# Reshaping a Nanobody Interface on a Ribosomal Protein L11 Methyltransferase

The target was a ribosomal protein L11 methyltransferase from Betaproteobacteria, an enzyme that adds methyl groups to ribosomal protein L11. The sequence used may be a single domain of it.

Target sequence: MDTQLKNGESVLDYGCGSGILTIASLKLGAGSAVGVDIDEQAIRASKDNAEQNNVDAQFFLPDGLPQGQFDVVVANILANPLRMLGEMLAARTKQGGRIVLSGLLDEQIEELSGIYSQWFDLDPAETEEGWARLSGTKR

The binder was a nanobody, a single antibody domain that reaches its target mainly through three loops, CDR1, CDR2 and CDR3. Residues are numbered sequentially along each chain.

Starting binder sequence: DVQLVESGGGVVQPGGSLRLSCVASGYLLSGIFPGWYRQAPGKEREKVAHIPPDGSLKYADSAKGRFTISRDESKNTVYLQMNSLRPEDTAAYYCRASIRAFRVTYWGQGTLVTVSS

In silico complex, binder last:
């Protein structure tokens, strides 16, 4: 069982929306967390939410994301972007680091597993109520 | 560091109404997968209502048309409005929030609802 944030890990939340996963990761023990979203209003909301929650999270538009890799990369976004972002998300994941794709439909598991297995050793997918979670470890 | 605190339970006659509240400390509830569950004596805990990631409102068959889940993001609160209550609605009601990406689930302590004449 992957319980999955370890104390001190660095987290990238790609497609962070209002920043909830970025903020939650810090509350759960991440050492640092960065949220990325293409929507400028989402970035503003994320910064406000982080302030209200007393966490020191950073948020960027994709073009502003600093260089570097993360221990954990999380993407809770639609499958179409995920099909296109695989190589970039893998490049942002440290060797031995983890990726988590959430918010998928059950029928999307096989396709996305085929794509992400190029870079990751994938765990069995987890499903609930038609929604799926796919995770793996970067080779 | 996250706590869910339910309130609003009590004793009510059949046909009555109650509004349950669940206040989350530590985070905003938007984007978390909140839900209401209940457990009657001698029975398994069952889902009553929840809000999936897409924001739609989902209900168990036993709750449809009588119960309404809602949330107020500014107050970190999730509500369950329960109307037309029946004796079979008697149960402890629990707020649940999950962060599926991190496999984390939080439960409240529960609030007791008793429907009896």
């Amino acid at each position: 069982m992957d319980t999955q944030l370890k104390n001190g890990e660095s987290v990238l939340d790609y497609g962070c929306g209002s920043g909830i996963l970025t903020i939650a990761s810090l509350k759960l023990g991440a050492g640092s967390a960065v949220g990325v979203d293409i929507d400028e209003q989402a970035i503003r909301a994320s910064k406000d939410n982080a302030e209200q929650n007393n966490v020191d999270a950073q948020f960027f538009l994709p073009d502003g994301l600093p260089q570097g890799q993360f221990d954990v990369v999380v993407a809770n976004i639609l499958a179409n972007p995920l099909r296109m972002l695989g190589e970039m998300l893998a490049a942002r994941t440290k060797q031995g680091g983890r990726i988590v794709l959430s918010g998928l439909l059950d029928e999307q598991i096989e396709e996305l597993s085929g794509i992400y297995s190029q870079w990751f050793d994938l765990d069995p997918a987890e499903t609930e109520e038609g929604w799926a979670r796919l995770s793996g470890t970067k080779r | 560091d996250v706590q869910l605190v339910e309130s609003g339970g009590g004793v009510v006659q059949p046909g009555g109404s109650l509004r349950l509240s669940c206040v989350a400390s530590g985070y905003l509830l938007s984007g978390i997968f909140p839900g209401w569950y209940r457990q009657a004596p001698g029975k398994e805990r069952e889902k009553v209502a929840h809000i999936p990631p897409d924001g739609s409102l989902k209900y168990a068959d036993s709750a449809k048309g009588r119960f309404t889940i809602s949330r107020d993001e500014s107050k970190n609160t999730v509500y369950l409005q329960m109307n037309s209550l029946r004796p079979e609605d008697t149960a402890a009601y629990y707020c649940r929030a999950s962060i599926r990406a991190f496999r984390v689930t939080y439960w409240g302590q529960g609030t007791l609802v008793t429907v009896s004449s």

The site combined a nonpolar patch with a charged rim. In the starting model, the binder's Phe102, in CDR3, lay against the target's Leu5, Leu21, Ser25, Leu28 and Val74. Nearby, the binder's Arg100 and Arg103 paired with the target's Glu128 and Glu126, while Tyr27 in CDR1 covered the target's Ala24 and Lys27.

Every structure and every binding outcome below was computed from modelled complexes, and none was measured. Whether any of these nanobodies really binds is unknown. Each mutant was compared with the template, meaning the best design so far.

## 1. Y27M and F102L

The complex between the target and the Y27M, F102L mutant was predicted to bind less tightly than the template, which was kept. Tyr27 had packed on the target's Ala24 and Lys27, and its backbone hydrogen-bonded to Asn53. Phe102 had filled the nonpolar patch. The mutant's pose was too uncertain to show what replaced these contacts. Both mutations removed an aromatic ring, which may have cost packing surface, but the two effects could not be separated.

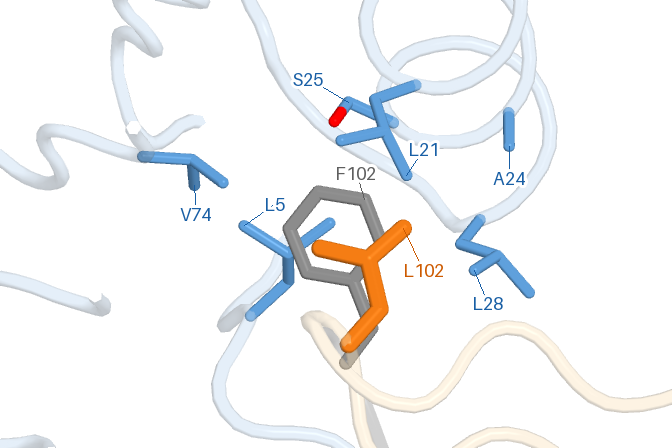
Close-up of F102L, with the old side chain in gray, the new one in orange and the target's Leu5, Leu21, Ala24, Ser25, Leu28 and Val74 in blue. Only one of the repeated predictions is pictured each time, with dashes for its possible hydrogen bonds; the text follows the consensus of the predictions, so the two can differ.

## 2. R100L and R103S

Looking at R100L with R103S, the predicted binding verdict was neutral, and the template stayed in place. In CDR3, Arg100 had formed a salt bridge with the target's Glu128, and Arg103 one with Glu126. Leu100 packed instead on the target's Trp131, Ala132 and Arg133, while Ser103 hydrogen-bonded to Glu126 and Arg133. The binder's Arg96 also picked up a salt bridge with Glu128. These new contacts may have offset the lost charge pairs.

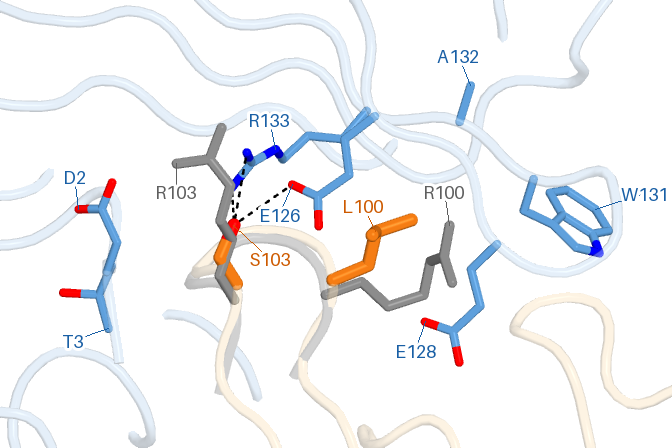
Close-up of R100L and R103S beside the target's Asp2, Thr3, Glu126, Glu128, Trp131, Ala132 and Arg133.

## 3. Y27S and A101Q

For Y27S with A101Q, predicted binding deteriorated relative to the template, which was retained. Ala101, in CDR3, had packed on the target's Leu21, and its backbone hydrogen-bonded to Arg133. Tyr27 had held its place over Ala24 and Lys27. The model gave no dependable view of either new side chain. Glutamine is larger and more polar than alanine, so it may have fitted poorly beside Leu21, although the loss of Tyr27 could equally have mattered.

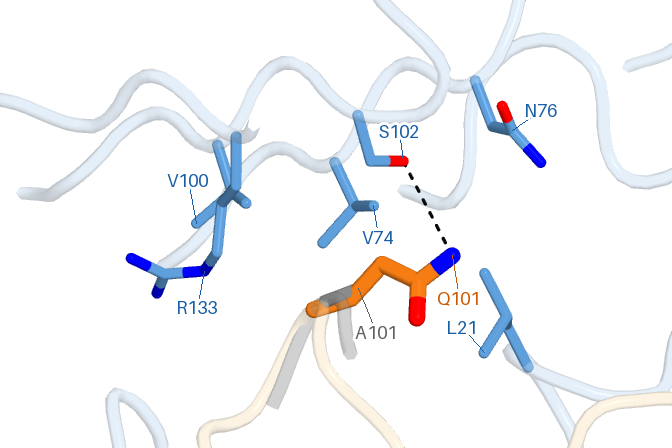
Close-up of A101Q beside the target's Leu21, Val74, Asn76, Val100, Ser102 and Arg133.

## 4. S30D and F102N

Following S30D and F102N, binding to the target was predicted to be greatly reduced, and the template did not change. Ser30, in CDR1, had made only slight contact with the target's Ser18 and Ile20. Phe102 had been far more engaged, packing across the nonpolar patch. No reliable contacts could be read for the mutant. Asparagine is polar and has no ring, a likely poor match for Leu5, Leu21, Leu28 and Val74. The share due to S30D remained unknown.

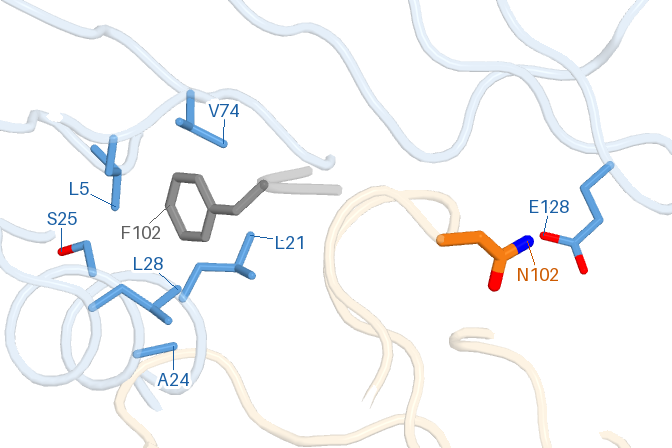
Close-up of F102N, laid onto the earlier design's pose, with the target's Leu5, Leu21, Ala24, Ser25, Leu28, Val74 and Glu128.

## 5. Y27D and R103H

The complex between the target and the Y27D, R103H mutant was predicted to bind less tightly than the template, which was carried on. Arg103 had packed on the target's Asp2 and Arg133 and formed a salt bridge with Glu126, despite lying close to the like-charged Arg133. Tyr27 had made its usual CDR1 contacts. The new arrangement was not modelled with confidence. Aspartate is small and lacks a ring, so it may have covered Ala24 and Lys27 less well; any part played by His103 was not isolated.

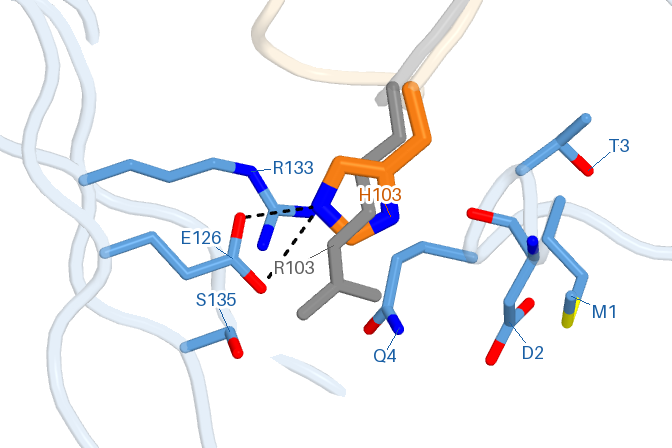
Close-up of R103H beside the target's Met1, Asp2, Thr3, Gln4, Glu126, Arg133 and Ser135.

## 6. Y27F and R103E

Looking at Y27F with R103E, the predicted binding verdict was unfavorable, and the template was left alone. Y27F kept the aromatic ring and removed only the hydroxyl. R103E was more drastic, reversing the charge of a residue that had paired with the target's Glu126. The mutant's contacts could not be assigned reliably. Placing glutamate near Glu126 probably introduced repulsion, though the pairing with Y27F leaves that unproven.

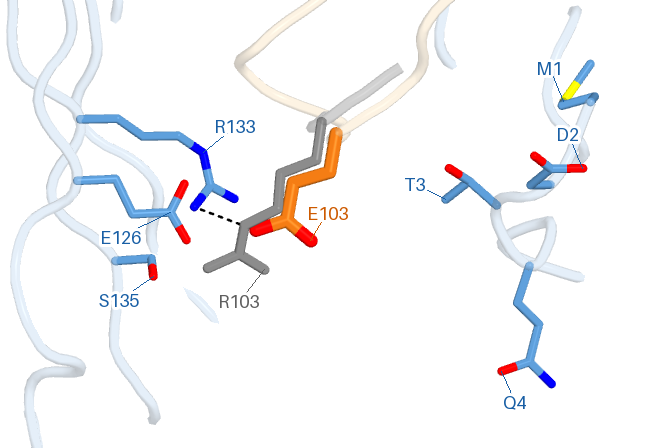
Close-up of R103E beside the target's Met1, Asp2, Thr3, Gln4, Glu126, Arg133 and Ser135.

## 7. R96Y and F102N

For R96Y with F102N, predicted binding deteriorated relative to the template, which remained in use. Arg96, at the start of CDR3, had only grazed the target's Glu128, whereas Phe102 had packed deeply into the nonpolar patch. The mutant's pose was again too doubtful for a contact-by-contact comparison. As before, a polar asparagine may have been a poor substitute for phenylalanine among nonpolar neighbours. R96Y may also have contributed.

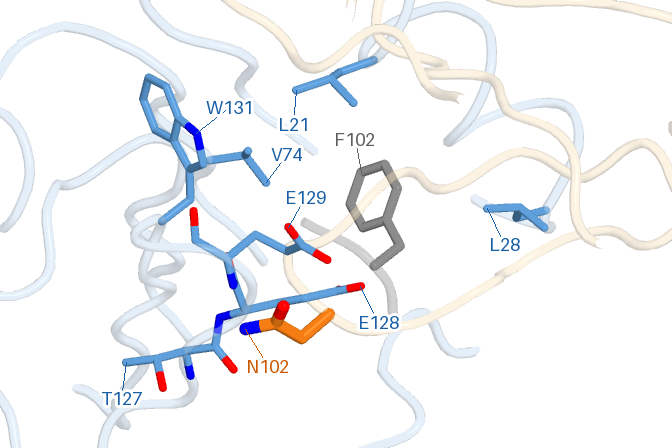
Close-up of F102N, laid onto the earlier design's pose, with the target's Leu21, Leu28, Val74, Thr127, Glu128, Glu129 and Trp131.

## 8. A101L and Y106F

Following A101L and Y106F, binding to the target was predicted to be reduced, and the template was not replaced. Ala101 had packed on the target's Leu21 with a backbone hydrogen bond to Arg133. Tyr106, late in CDR3, had made slight contact with Leu28. No trustworthy picture of the new contacts emerged. Leucine is nonpolar like alanine but bulkier, so crowding at position 101 is a plausible cause, with Y106F not excluded.

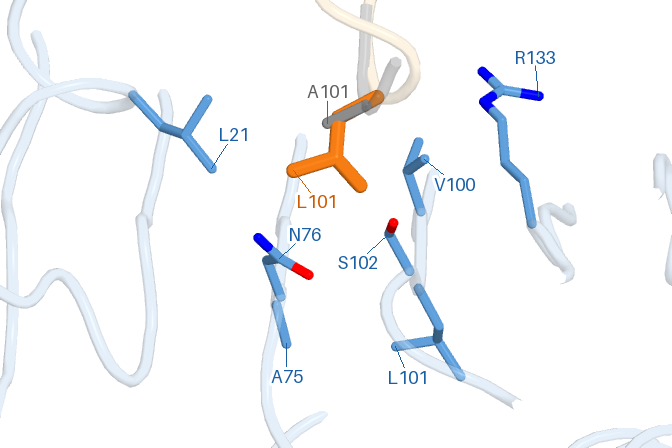
Close-up of A101L beside the target's Leu21, Ala75, Asn76, Val100, Leu101, Ser102 and Arg133.

## 9. I99T and R103G

The complex between the target and the I99T, R103G mutant was predicted to bind far less tightly than the template, which stood. Ile99, in CDR3, had lightly touched the target's Leu21 and Ala24, and Arg103 had paired with Glu126. The model could not settle the mutant's contacts. Glycine has no side chain with which to replace that salt bridge, a possible reason for the drop, but I99T changed at the same time.

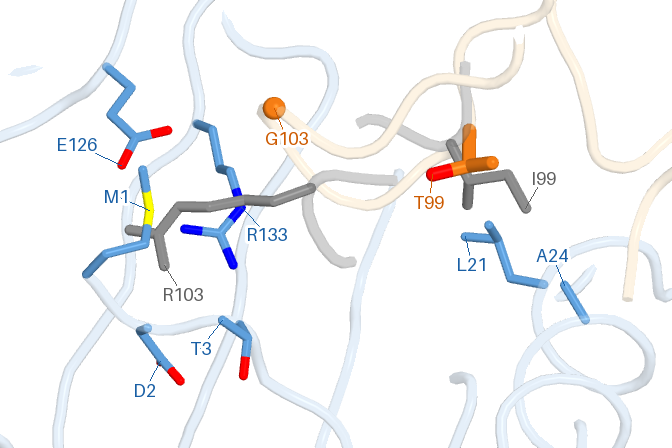
Close-up of I99T and R103G, laid onto the earlier design's pose, with the target's Met1, Asp2, Thr3, Leu21, Ala24, Glu126 and Arg133.

## 10. G26T and S98R

Looking at G26T with S98R, the predicted binding verdict was favorable, and this mutant became the new template. In CDR1, the backbone hydrogen bond of residue 26 moved from the target's Lys27 to Asn53, while Tyr27 lost its own backbone bond to Asn53. In CDR3, Ser98 had made no steady contact, but Arg98 formed a salt bridge with Glu128. Arg96 also paired with Glu128, and Phe33 packed on Glu128 and Glu129. Added positive charge facing this acidic stretch may have helped, though G26T was not tested apart.

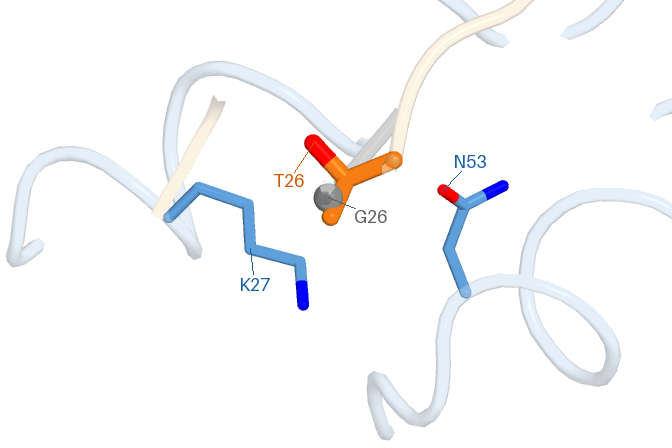
Close-up of G26T beside the target's Lys27 and Asn53.

## 11. R100F and R103S

For R100F with R103S, predicted binding persisted essentially unchanged relative to the template, which was kept. Arg100 had packed on the target's Glu128 and Trp131. Phe100 spread over residues 126 to 128 and 131 to 133 of the target. Arg103 had formed salt bridges with Asp2 and Glu126; Ser103 kept only a hydrogen bond to Glu126. The broader packing of Phe100 may have compensated for the lost charge pairing.

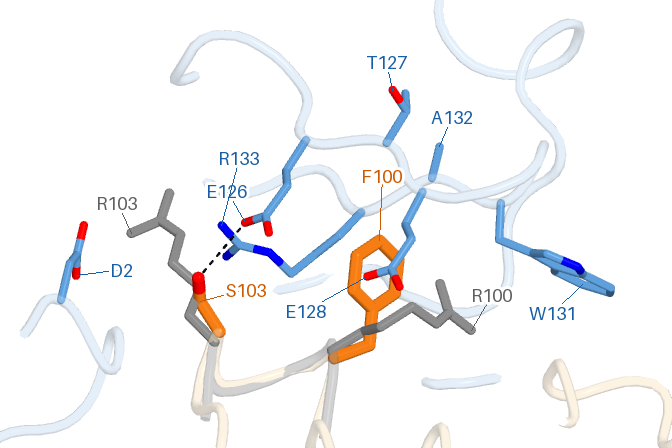
Close-up of R100F and R103S beside the target's Asp2, Glu126, Thr127, Glu128, Trp131, Ala132 and Arg133.

## 12. I32G and P34T

Following I32G and P34T, binding to the target was predicted to be enhanced, and the mutant became the template. Ile32, in CDR1, had barely met the target's Ile20, and Pro34 had made no steady contact. Neither replacement made one either. Nearby, however, Tyr27 gained packing and a hydrogen bond with Ser18, and Thr26 packed on Lys27, while Val104 lost its contact with Thr3. Direct contacts at the mutated positions do not explain the gain.

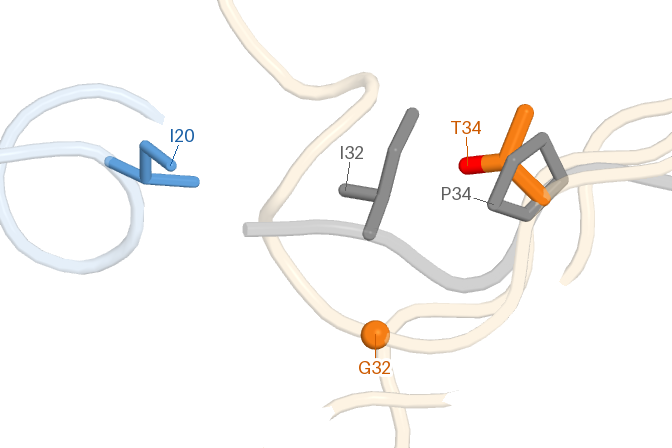
Close-up of I32G and P34T beside the target's Ile20.

## 13. R96A and F102Y

The complex between the target and the R96A, F102Y mutant was predicted to bind less tightly than the template, which was retained. Tyr102 preserved all of Phe102's packing and added a hydrogen bond to the backbone of the target's Leu21. Ala96, by contrast, lost the salt bridge with Glu128. Tyr27 also lost its hydrogen bond to Ser18. The missing charge pair is one likely cause, but an effect of the extra hydroxyl at 102 cannot be ruled out.

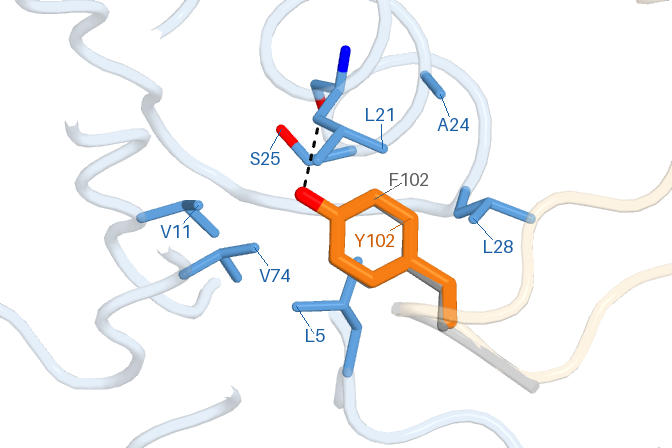
Close-up of F102Y beside the target's Leu5, Val11, Leu21, Ala24, Ser25, Leu28 and Val74.

## 14. R100L and Y106F

Looking at R100L with Y106F, the predicted binding verdict was favorable, and the mutant was adopted as the template. Arg100 had hydrogen-bonded to the backbone of the target's Ser102 and Ala132. Leu100 gave those up but packed on Trp131, Ala132 and Arg133, keeping its backbone bond to Arg133. Phe106 packed on Leu28, which Tyr106 had only brushed. Less polar side chains may have suited Trp131 and Leu28 better, although the two contributions were not separated.

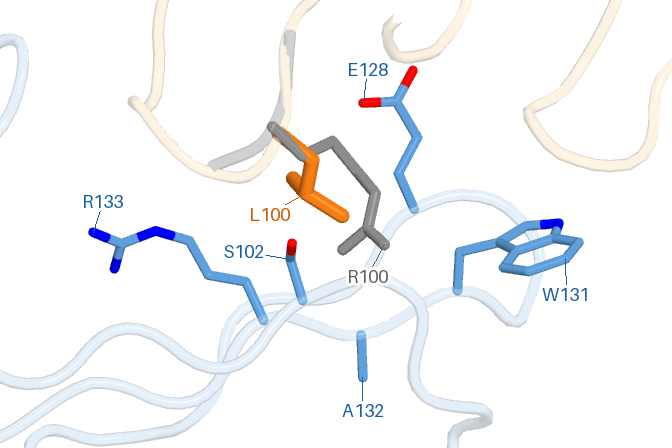
Close-up of R100L beside the target's Ser102, Glu128, Trp131, Ala132 and Arg133.

## 15. L28D and I99T

For L28D with I99T, predicted binding deteriorated sharply relative to the template, which was left unchanged. Asp28, in CDR1, gained a hydrogen bond to the target's Ser18 and packed on Ile20, which Leu28 had barely touched. Thr99 packed on Leu21 but no longer reached Ala24. Tyr27 lost its contacts with Ser18. Both mutations replaced nonpolar side chains with polar ones, a possible penalty that the new hydrogen bond did not repay.

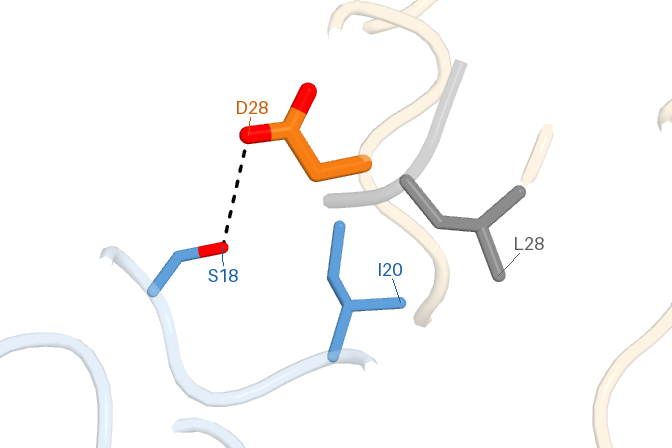
Close-up of L28D, with the old binder laid onto the new pose, beside the target's Ser18 and Ile20.

## The final design

The best design overall was the template adopted with R100L and Y106F. It also carried G26T, S98R, I32G and P34T, and was predicted to bind far more tightly than the starting nanobody.

Final binder sequence: DVQLVESGGGVVQPGGSLRLSCVASTYLLSGGFTGWYRQAPGKEREKVAHIPPDGSLKYADSAKGRFTISRDESKNTVYLQMNSLRPEDTAAYYCRARILAFRVTFWGQGTLVTVSS

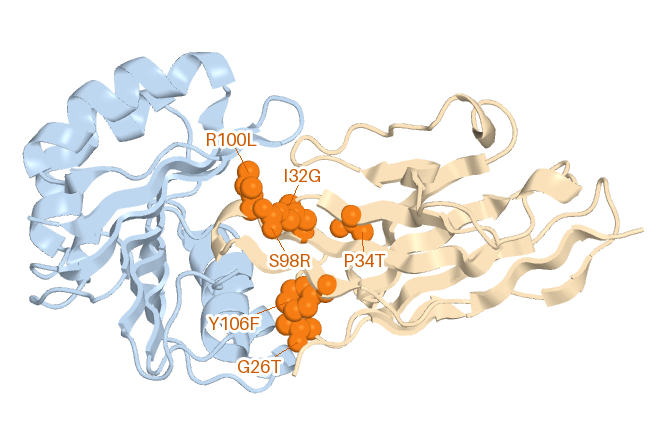
The whole final complex, with the target in pale blue, the binder in pale orange and the side chains that differ from the start as orange spheres.

## What this target wants from a binder

The predictions favored a nonpolar, aromatic anchor at position 102, facing the target's Leu5, Leu21, Leu28 and Val74. Leucine, asparagine and tyrosine all appeared in weaker mutants, though always with a second mutation. Tyrosine at 27 was also worth keeping: methionine, serine, aspartate and phenylalanine each came with a predicted loss, again never alone. Position 101 appeared to want a small residue, since both glutamine and leucine accompanied poorer results.

Around the target's Glu128, the predictions favored positive charge. Arginine at 98 arrived with a gain, and both mutants lacking Arg96 did worse. Position 100 was more tolerant: leucine and phenylalanine held steady alongside R103S, and leucine was part of an improvement alongside Y106F. A nonpolar side chain there suited the surface around Trp131. At 103, arginine or serine was the safer choice; histidine, glutamate and glycine all appeared in weaker mutants.

Finally, the predictions advised against I99T, present in two sharp declines, and urged caution with acidic residues in CDR1, where S30D, Y27D and L28D all accompanied losses. Phenylalanine at 106 did well with Leu100 but not with Leu101, so its value probably depends on its surroundings. Gains also came with I32G and P34T, which touched nothing directly, a reminder that visible contacts do not tell the whole story.